A nanobody against an MGMT family protein

A glutamate, set in a loop between a proline and a glycine, marks one edge of a binding site on an MGMT family protein from Corynebacterium pygosceleis. The rest of the site spreads over neighbouring loops and helices. All structures and outcomes here are computed, and experiments might show different effects on binding.

Target sequence: MRRLRRASASIPEGMWASYGDVGAAIGTGARAVGTMLATGAGFTGAHRILRADGTVSEGFRWADDGDDRDPRSLLVAEGVVFTGAGRAARICRMEVDELRALISAPSPPG

Starting nanobody: DVQLQASGGGSVQAGGSLRLSCVASQNVSSFSFMGWYRQVPGSQRERVALIYGERTFYAGSVEGRFTISRDNAKNSIYLQMNNLKPEDSAVYYCRAVRSGEYWGQGTQVTVSS

Co-folded model of the target and the binder:
């Protein structure tokens, strides 16, 4: 849980990572990442974690039930480009080694 | 509105060096990140280098040869390109992200064998 909070907070505005990318960066699988996001709290940047094909997971939920922001609209506003098939562009995708490097920094950036 | 102006392209022999510059019309420290991208005709743009806070990241094909840097006083980022190879020939673009994305005009780099 602590590693996942750090990983999600480390994805820059205007970029995204897959559940599998995050899993690889913290030493777990994509399904476990999805389960931890669905059952945990205190995640910053959860909307920047997408399916490997660049789509928002149909199971995506904000931790706060009152939060009804559209994750795709938020990503677009942040600078993530989407294709006509609703897929986040690969040029906006974090590489696993980049994400690992950001996670290993002292304290999450603000 | 943000304007980015890229420059410094040109023709060099393989093994040579070039330095690209990208000047922003606004404070470069205000962006989430900035980066350099390149495109060969008929291909999609590919990421070459990023600068995010104090961190830099590179495509594997350029690591050890290219260096991205930022000079906040000049509102600029740079790409120092050393040991250039013919496969580095492309149009190079700078990009900045802050509540949306901004692209510079391309600058052509041509490396002859």
């Amino acid at each position: 849980m602590r590693r996942l909070r750090r990983a999600s907070a480390s994805i820059p505005e205007g970029m995204w990572a897959s559940y599998g990318d995050v899993g690889a960066a913290i030493g777990t699988g994509a399904r476990a990442v999805g389960t931890m996001l669905a059952t945990g709290a205190g995640f910053t940047g959860a909307h920047r974690i997408l399916r490997a094909d660049g789509t928002v997971s149909e199971g995506f939920r904000w931790a706060d039930d009152g939060d009804d922001r559209d994750p795709r609209s938020l990503l677009v506003a942040e600078g993530v480009v989407f294709t006509g098939a609703g897929r986040a562009a690969r040029i906006c995708r974090m590489e696993v080694d980049e994400l690992r490097a950001l996670i290993s920094a002292p304290s999450p950036p603000g | 509105d943000v304007q980015l102006q890229a420059s410094g392209g040109g023709s060099v022999q393989a093994g040579g060096s070039l330095r690209l510059s990208c000047v922003a019309s606004q404070n470069v420290s205000s962006f989430s990140f900035m980066g350099w991208y390149r495109q060969v005709p008929g291909s999609q743009r590919e990421r070459v280098a990023l600068i995010y806070g104090e961190r830099t990241f590179y495509a594997g094909s350029v690591e050890g040869r290219f260096t991205i840097s930022r000079d906040n006083a000049k509102n600029s980022i740079y790409l120092q390109m050393n040991n250039l190879k013919p496969e580095d020939s492309a149009v190079y673009y700078c990009r900045a992200v802050r509540s949306g994305e901004y692209w510079g005009q391309g600058t052509q780099v041509t490396v002859s064998s």

Numbering runs sequentially along each chain, not by an antibody scheme. At the start, the binder's CDR1 meets that glutamate, the target's Glu13, while CDR2 rests on Leu102 and CDR3 lies along Ala77 and Gly79. Every mutation is in the binder, and each variant is built on and compared with the running best, initially the starting nanobody.

The first variant changes serine 32 to arginine in CDR1 and glycine 100 to serine in CDR3. Ser32 hydrogen-bonds to the target's Glu13 backbone, and Gly100 makes a backbone-to-backbone bond with Ala77. Predicted affinity decreases sharply. No reliable pose emerges, perhaps because larger residues crowd these close approaches.

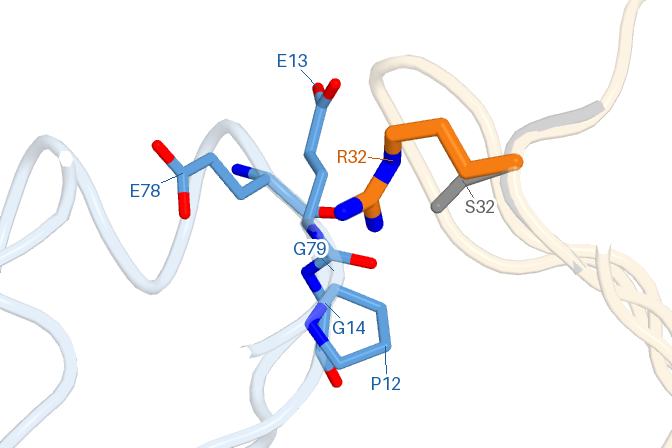
Serine 32 to arginine, overlaid on the earlier pose near target Glu13 and Glu78, with the old side chain gray, the new one orange and the target blue. The close-ups each come from a single predicted structure, whose polar contacts are dashed; the text counts only contacts that most of the models share.

Next come arginine 55 to asparagine in CDR2 and glutamate 101 to glutamine in CDR3. Arg55 bonds to the target's Ala101 backbone and leans on Leu102, while Glu101 grazes Gly79 and Val81. Predicted affinity increases, and both mutations enter the running best. Asn55 keeps the Leu102 contact, and Gln101 settles against Gly79. Shedding charge beside nonpolar surface may help at either position.

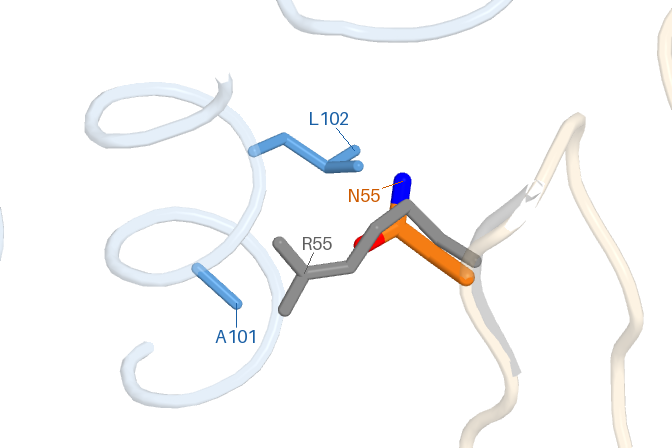
Arginine 55 to asparagine beside target Ala101 and Leu102.

Arginine 95 to lysine is paired with glycine 100 to threonine, both in CDR3. Arg95 bonds to the target's Gly79 backbone, and Gly100 here bonds to the backbones of Ala77 and Glu78. The result is a large decrease in predicted affinity. The complex cannot be placed with confidence. Lysine keeps the charge but lacks arginine's flat array of hydrogen-bond donors, and branched threonine may obstruct the meeting of backbones.

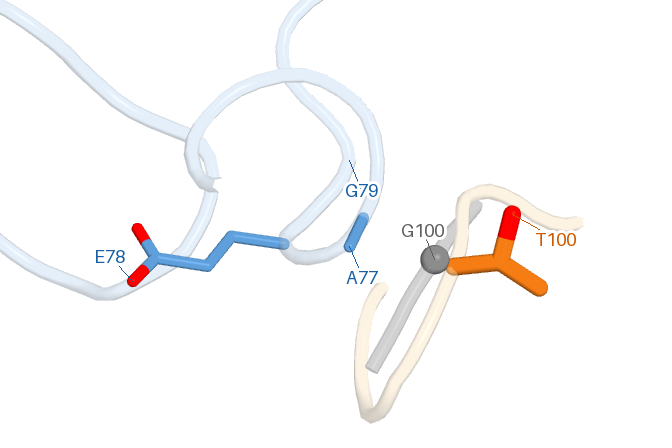
Glycine 100 to threonine, overlaid on the earlier pose by target Ala77, Glu78 and Gly79.

Another variant takes asparagine 55 to phenylalanine and, in CDR3, serine 99 to glycine. Asn55 touches the target's Leu102, and Ser99 bonds to Glu13 through its own backbone. Predicted affinity increases, making this the running best. Phe55 covers Leu102 and Ala105, and Gly99 retains the backbone bond, though the binder's Phe57 loses touch with Ala101. The ring plausibly buries more hydrophobic surface, but glycine may share the credit.

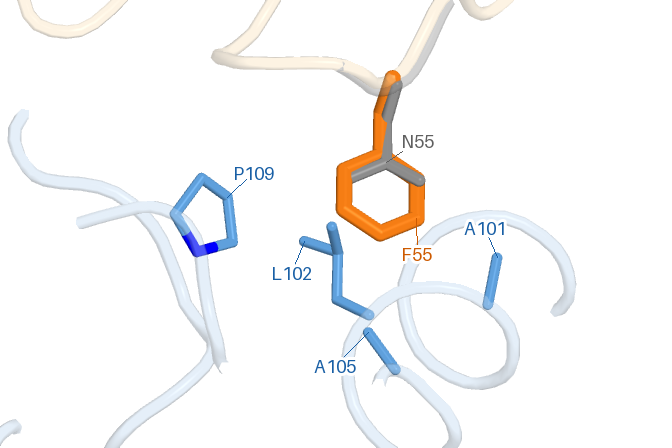
Asparagine 55 to phenylalanine among target Ala101, Leu102, Ala105 and Pro109.

Phenylalanine 33 to lysine, in CDR1, accompanies arginine 95 to tryptophan. Phe33 lies against the target's Gly14 and Met15, and Arg95 bonds to Gly79. Predicted affinity decreases steeply. With no trustworthy pose, the cause is uncertain: lysine may bring a charge into a sheltered spot, and tryptophan is a bulky, poor substitute for arginine as a donor.

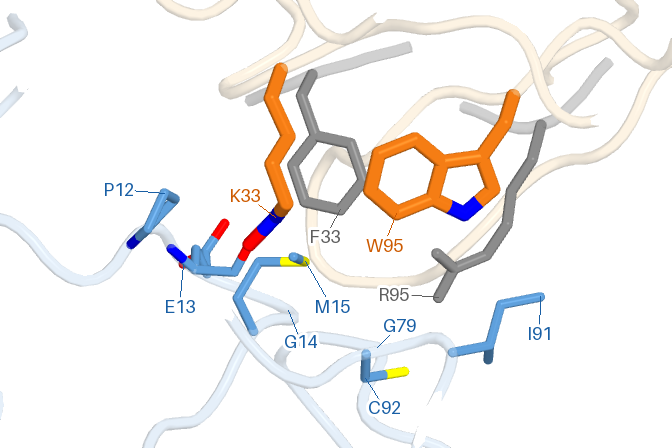
Phenylalanine 33 to lysine and arginine 95 to tryptophan near target Gly14, Met15 and Gly79.

Serine 32 to glutamate and phenylalanine 55 to leucine alter the bond to the target's Glu13 and the packing on Leu102 and Ala105. Again the decrease in predicted affinity is large, and the binding geometry is unresolved. The new carboxylate could repel Glu13, while leucine offers less surface than a ring.

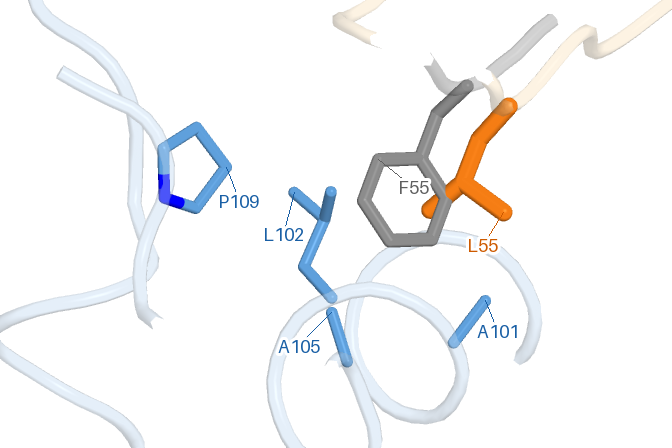
Phenylalanine 55 to leucine near target Leu102 and Ala105.

Glycine 53 to leucine, in CDR2, comes with glycine 100 to lysine. Gly53 only brushes the target's Pro109, whereas Gly100 bonds to Ala77. Predicted affinity decreases greatly. Leu53 finds no lasting partner, and Lys100 merely skims Ala77, Glu78 and Gly79, without the backbone bond. As with serine and threonine, a side chain at 100 may prevent the close fit that glycine allows.

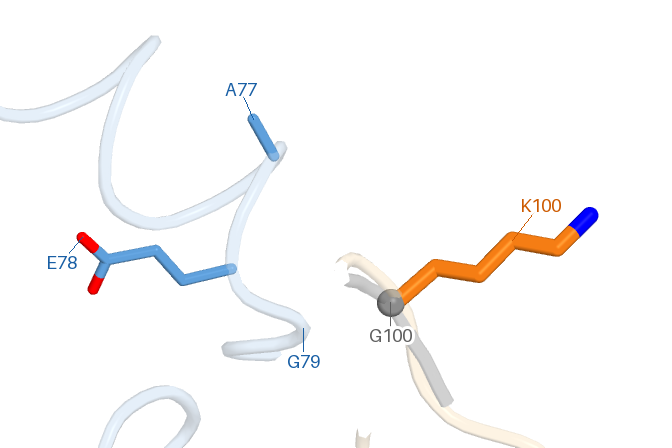
Glycine 100 to lysine beside target Ala77, Glu78 and Gly79.

Within CDR2, tyrosine 52 to histidine is combined with phenylalanine 55 to tryptophan. Tyr52 touches the target's Pro12, Leu102 and Pro109, and Phe55 covers Leu102 and Ala105. This pair decreases predicted affinity. Trp55 adds Ala101, but His52 gives up Pro109. The smaller, more polar histidine may cost more than tryptophan gains, or tryptophan may itself fit poorly.

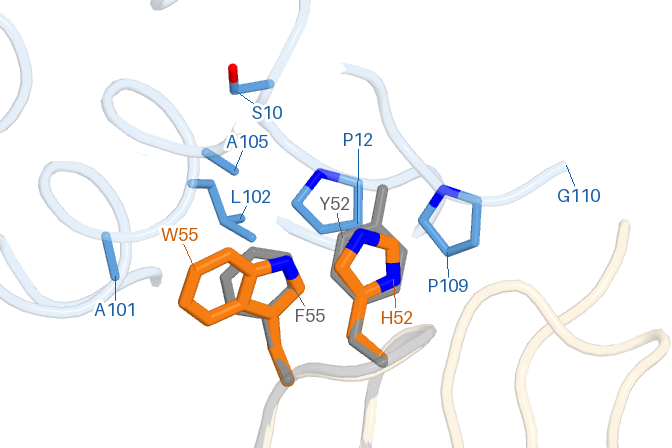
Tyrosine 52 to histidine and phenylalanine 55 to tryptophan around target Pro12, Ala101, Leu102 and Pro109.

Serine 32 to lysine and arginine 95 to histidine replace the side chains bonded to the target's Glu13 and Gly79 backbones. A steep decrease in predicted affinity follows, with no dependable pose. Histidine probably lacks arginine's reach, and any attraction between Lys32 and Glu13 does not rescue the pair.

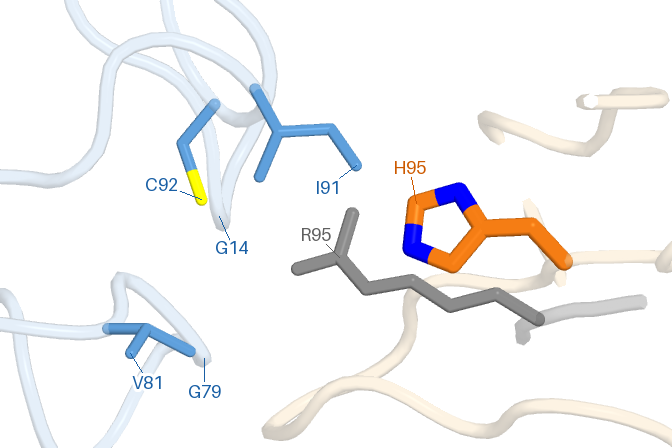
Arginine 95 to histidine near target Gly14, Gly79 and Val81.

Phenylalanine 57 to tryptophan, in CDR2, joins arginine 95 to methionine. Phe57 rests on the target's Glu98 and Leu102, and Arg95 bonds to Gly79. Predicted affinity decreases heavily, and the model settles on no clear arrangement. Methionine cannot donate the hydrogen bond, which could suffice as an explanation, so tryptophan's own effect is unknown.

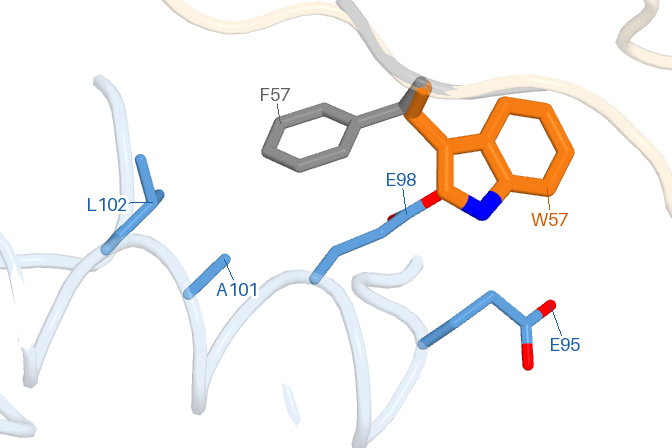
Phenylalanine 57 to tryptophan, overlaid on the earlier pose by target Glu98, Ala101 and Leu102.

Serine 32 to asparagine is tried with valine 97 to asparagine in CDR3. Ser32 bonds to the target's Glu13, and Val97 lightly touches Glu13, Gly14, Glu78 and Gly79. Predicted affinity is essentially unchanged, and the running best stays. Asn32 preserves the bond, Asn97 adds one to the Glu78 backbone, and Phe57 regains Ala101, but Gly99 loses its bond to Glu13. Gains and losses may cancel.

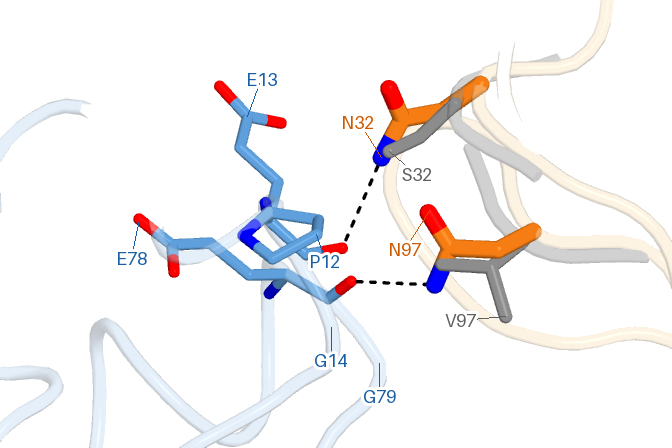
Serine 32 to asparagine and valine 97 to asparagine near target Glu13, Glu78 and Gly79.

Glycine 53 to methionine, at the fringe by the target's Pro109, is coupled with arginine 95 to histidine, at the bond to Gly79. Predicted affinity decreases by a wide margin. Neither new residue holds a contact, and although the binder's Gln101 gains packing on Gly79, Gly99 and Gly100 lose their backbone bonds. This suggests that Arg95 helps seat CDR3 as a whole, though Met53 may also contribute.

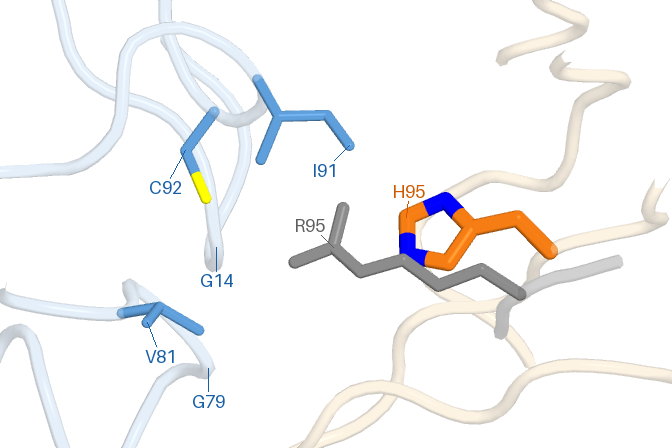
Arginine 95 to histidine with target Gly79, Val81 and Ile91.

Serine 32 to glutamate returns, now with phenylalanine 55 to tyrosine. The old residues bond to the target's Glu13 and cover Leu102 and Ala105, respectively. Predicted affinity decreases. Tyr55 keeps that packing and reaches Pro109, but Glu32 presses on the like-charged Glu13, and Gly99 loses its bond there. Repulsion is a likely cause. The earlier Glu32 variant differs only in having Leu55 and fares worse, so the predictions prefer tyrosine to leucine here.

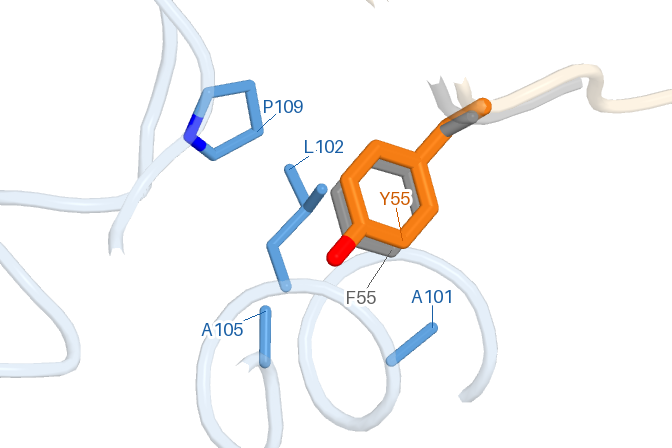
Phenylalanine 55 to tyrosine beside target Leu102, Ala105 and Pro109.

Phenylalanine 33 to tyrosine goes with glycine 53 to aspartate. Phe33 sits on the target's Gly14 and Met15, and Gly53 grazes Pro109. There is a large decrease in predicted affinity. Tyr33 adds Pro12 and a bond to the Gly14 backbone, Asp53 just reaches Gly110, and Ser32 loses its bond to Glu13. These contacts hardly explain so large a drop. As with leucine and methionine, replacing Gly53 may strain the CDR2 turn.

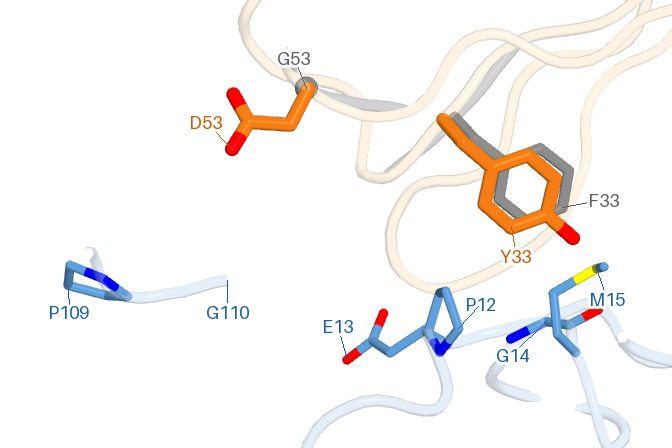
Phenylalanine 33 to tyrosine and glycine 53 to aspartate near target Pro12, Gly14, Met15 and Gly110.

In CDR1, valine 28 to isoleucine accompanies phenylalanine 33 to asparagine. Val28 has no stable contact, while Phe33 rests on the target's Gly14 and Met15. Predicted affinity increases, and the running best takes both mutations. Ile28 stays off the target, and Asn33 bonds to the Glu13 backbone in place of Ser32. The binder's Leu50 now meets Met94, Tyr52 bonds to the Ser10 backbone, and Phe57 reaches Ala101. A compact amide may let the surfaces settle closer, although an indirect effect of Ile28 is possible.

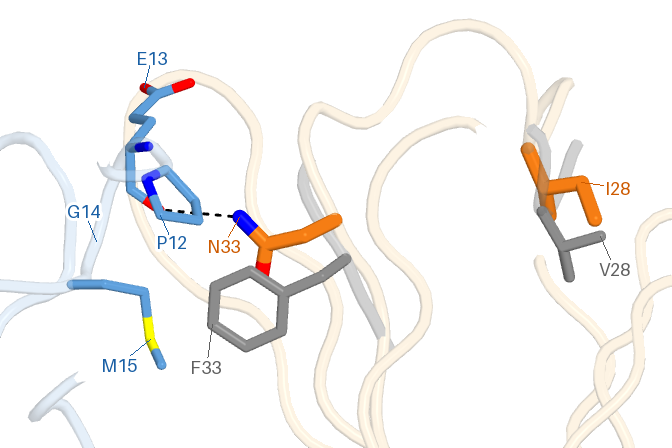
Valine 28 to isoleucine and phenylalanine 33 to asparagine, with target Glu13, Gly14 and Met15.

Phenylalanine 55 to glutamate is made with arginine 98 to tryptophan in CDR3. Phe55 now covers the target's Ala101, Leu102 and Ala105, and Arg98 skims Glu13. Predicted affinity decreases. Glu55 loses Ala101, Trp98 finds no partner, and Tyr52 loses its bond to Ser10, although Asn33 and Val97 gain packing on Met15 and Gly14. A carboxylate probably suits this hydrophobic patch poorly, and removing a positive charge near Glu13 may add to the cost.

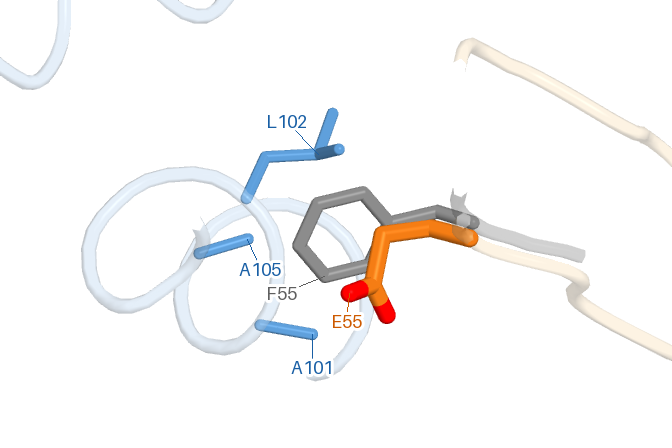
Phenylalanine 55 to glutamate beside target Ala101, Leu102 and Ala105.

The best design overall carries Ile28, Asn33, Phe55, Gly99 and Gln101. Its predicted affinity is far above that of the start, and its interface is modelled with confidence.

Final nanobody: DVQLQASGGGSVQAGGSLRLSCVASQNISSFSNMGWYRQVPGSQRERVALIYGEFTFYAGSVEGRFTISRDNAKNSIYLQMNNLKPEDSAVYYCRAVRGGQYWGQGTQVTVSS

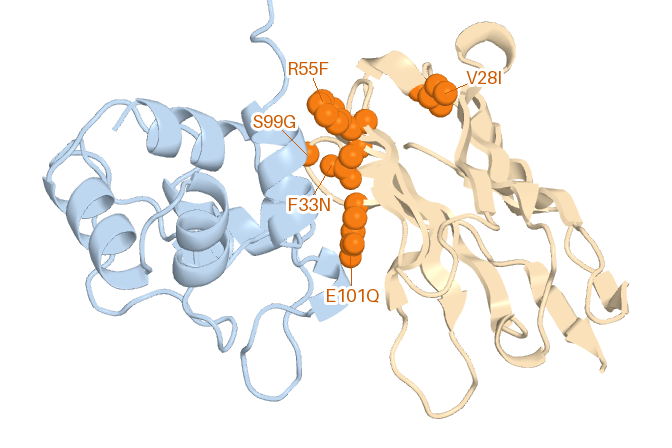
The final complex, with the target pale blue, the binder pale orange and the side chains that differ from the start as orange spheres.

The predictions favor a binder that hydrogen-bonds to this target's exposed backbone and covers its hydrophobic patch. In CDR3 they favor Arg95, bonded to the target's Gly14 and Gly79, and Gly100, bonded to Ala77. Near Glu13 they favor small, uncharged residues: serine or asparagine at 32, asparagine at 33 and glycine at 99. Around the target's Leu102 they favor the aromatic Tyr52, Phe55 and Phe57, and against Gly79 a neutral Gln101. The framework adds an untested salt bridge from Arg47 to the target's Glu98, and packing of Tyr37 and Trp103 on Ile91.

They disfavor replacing the binder's Arg95, Gly100 or Gly53, a charge at 32, and leucine or glutamate at 55. Because mutations come in pairs, the patterns that recur with different partners, above all at 95 and 100, are the firmest guide.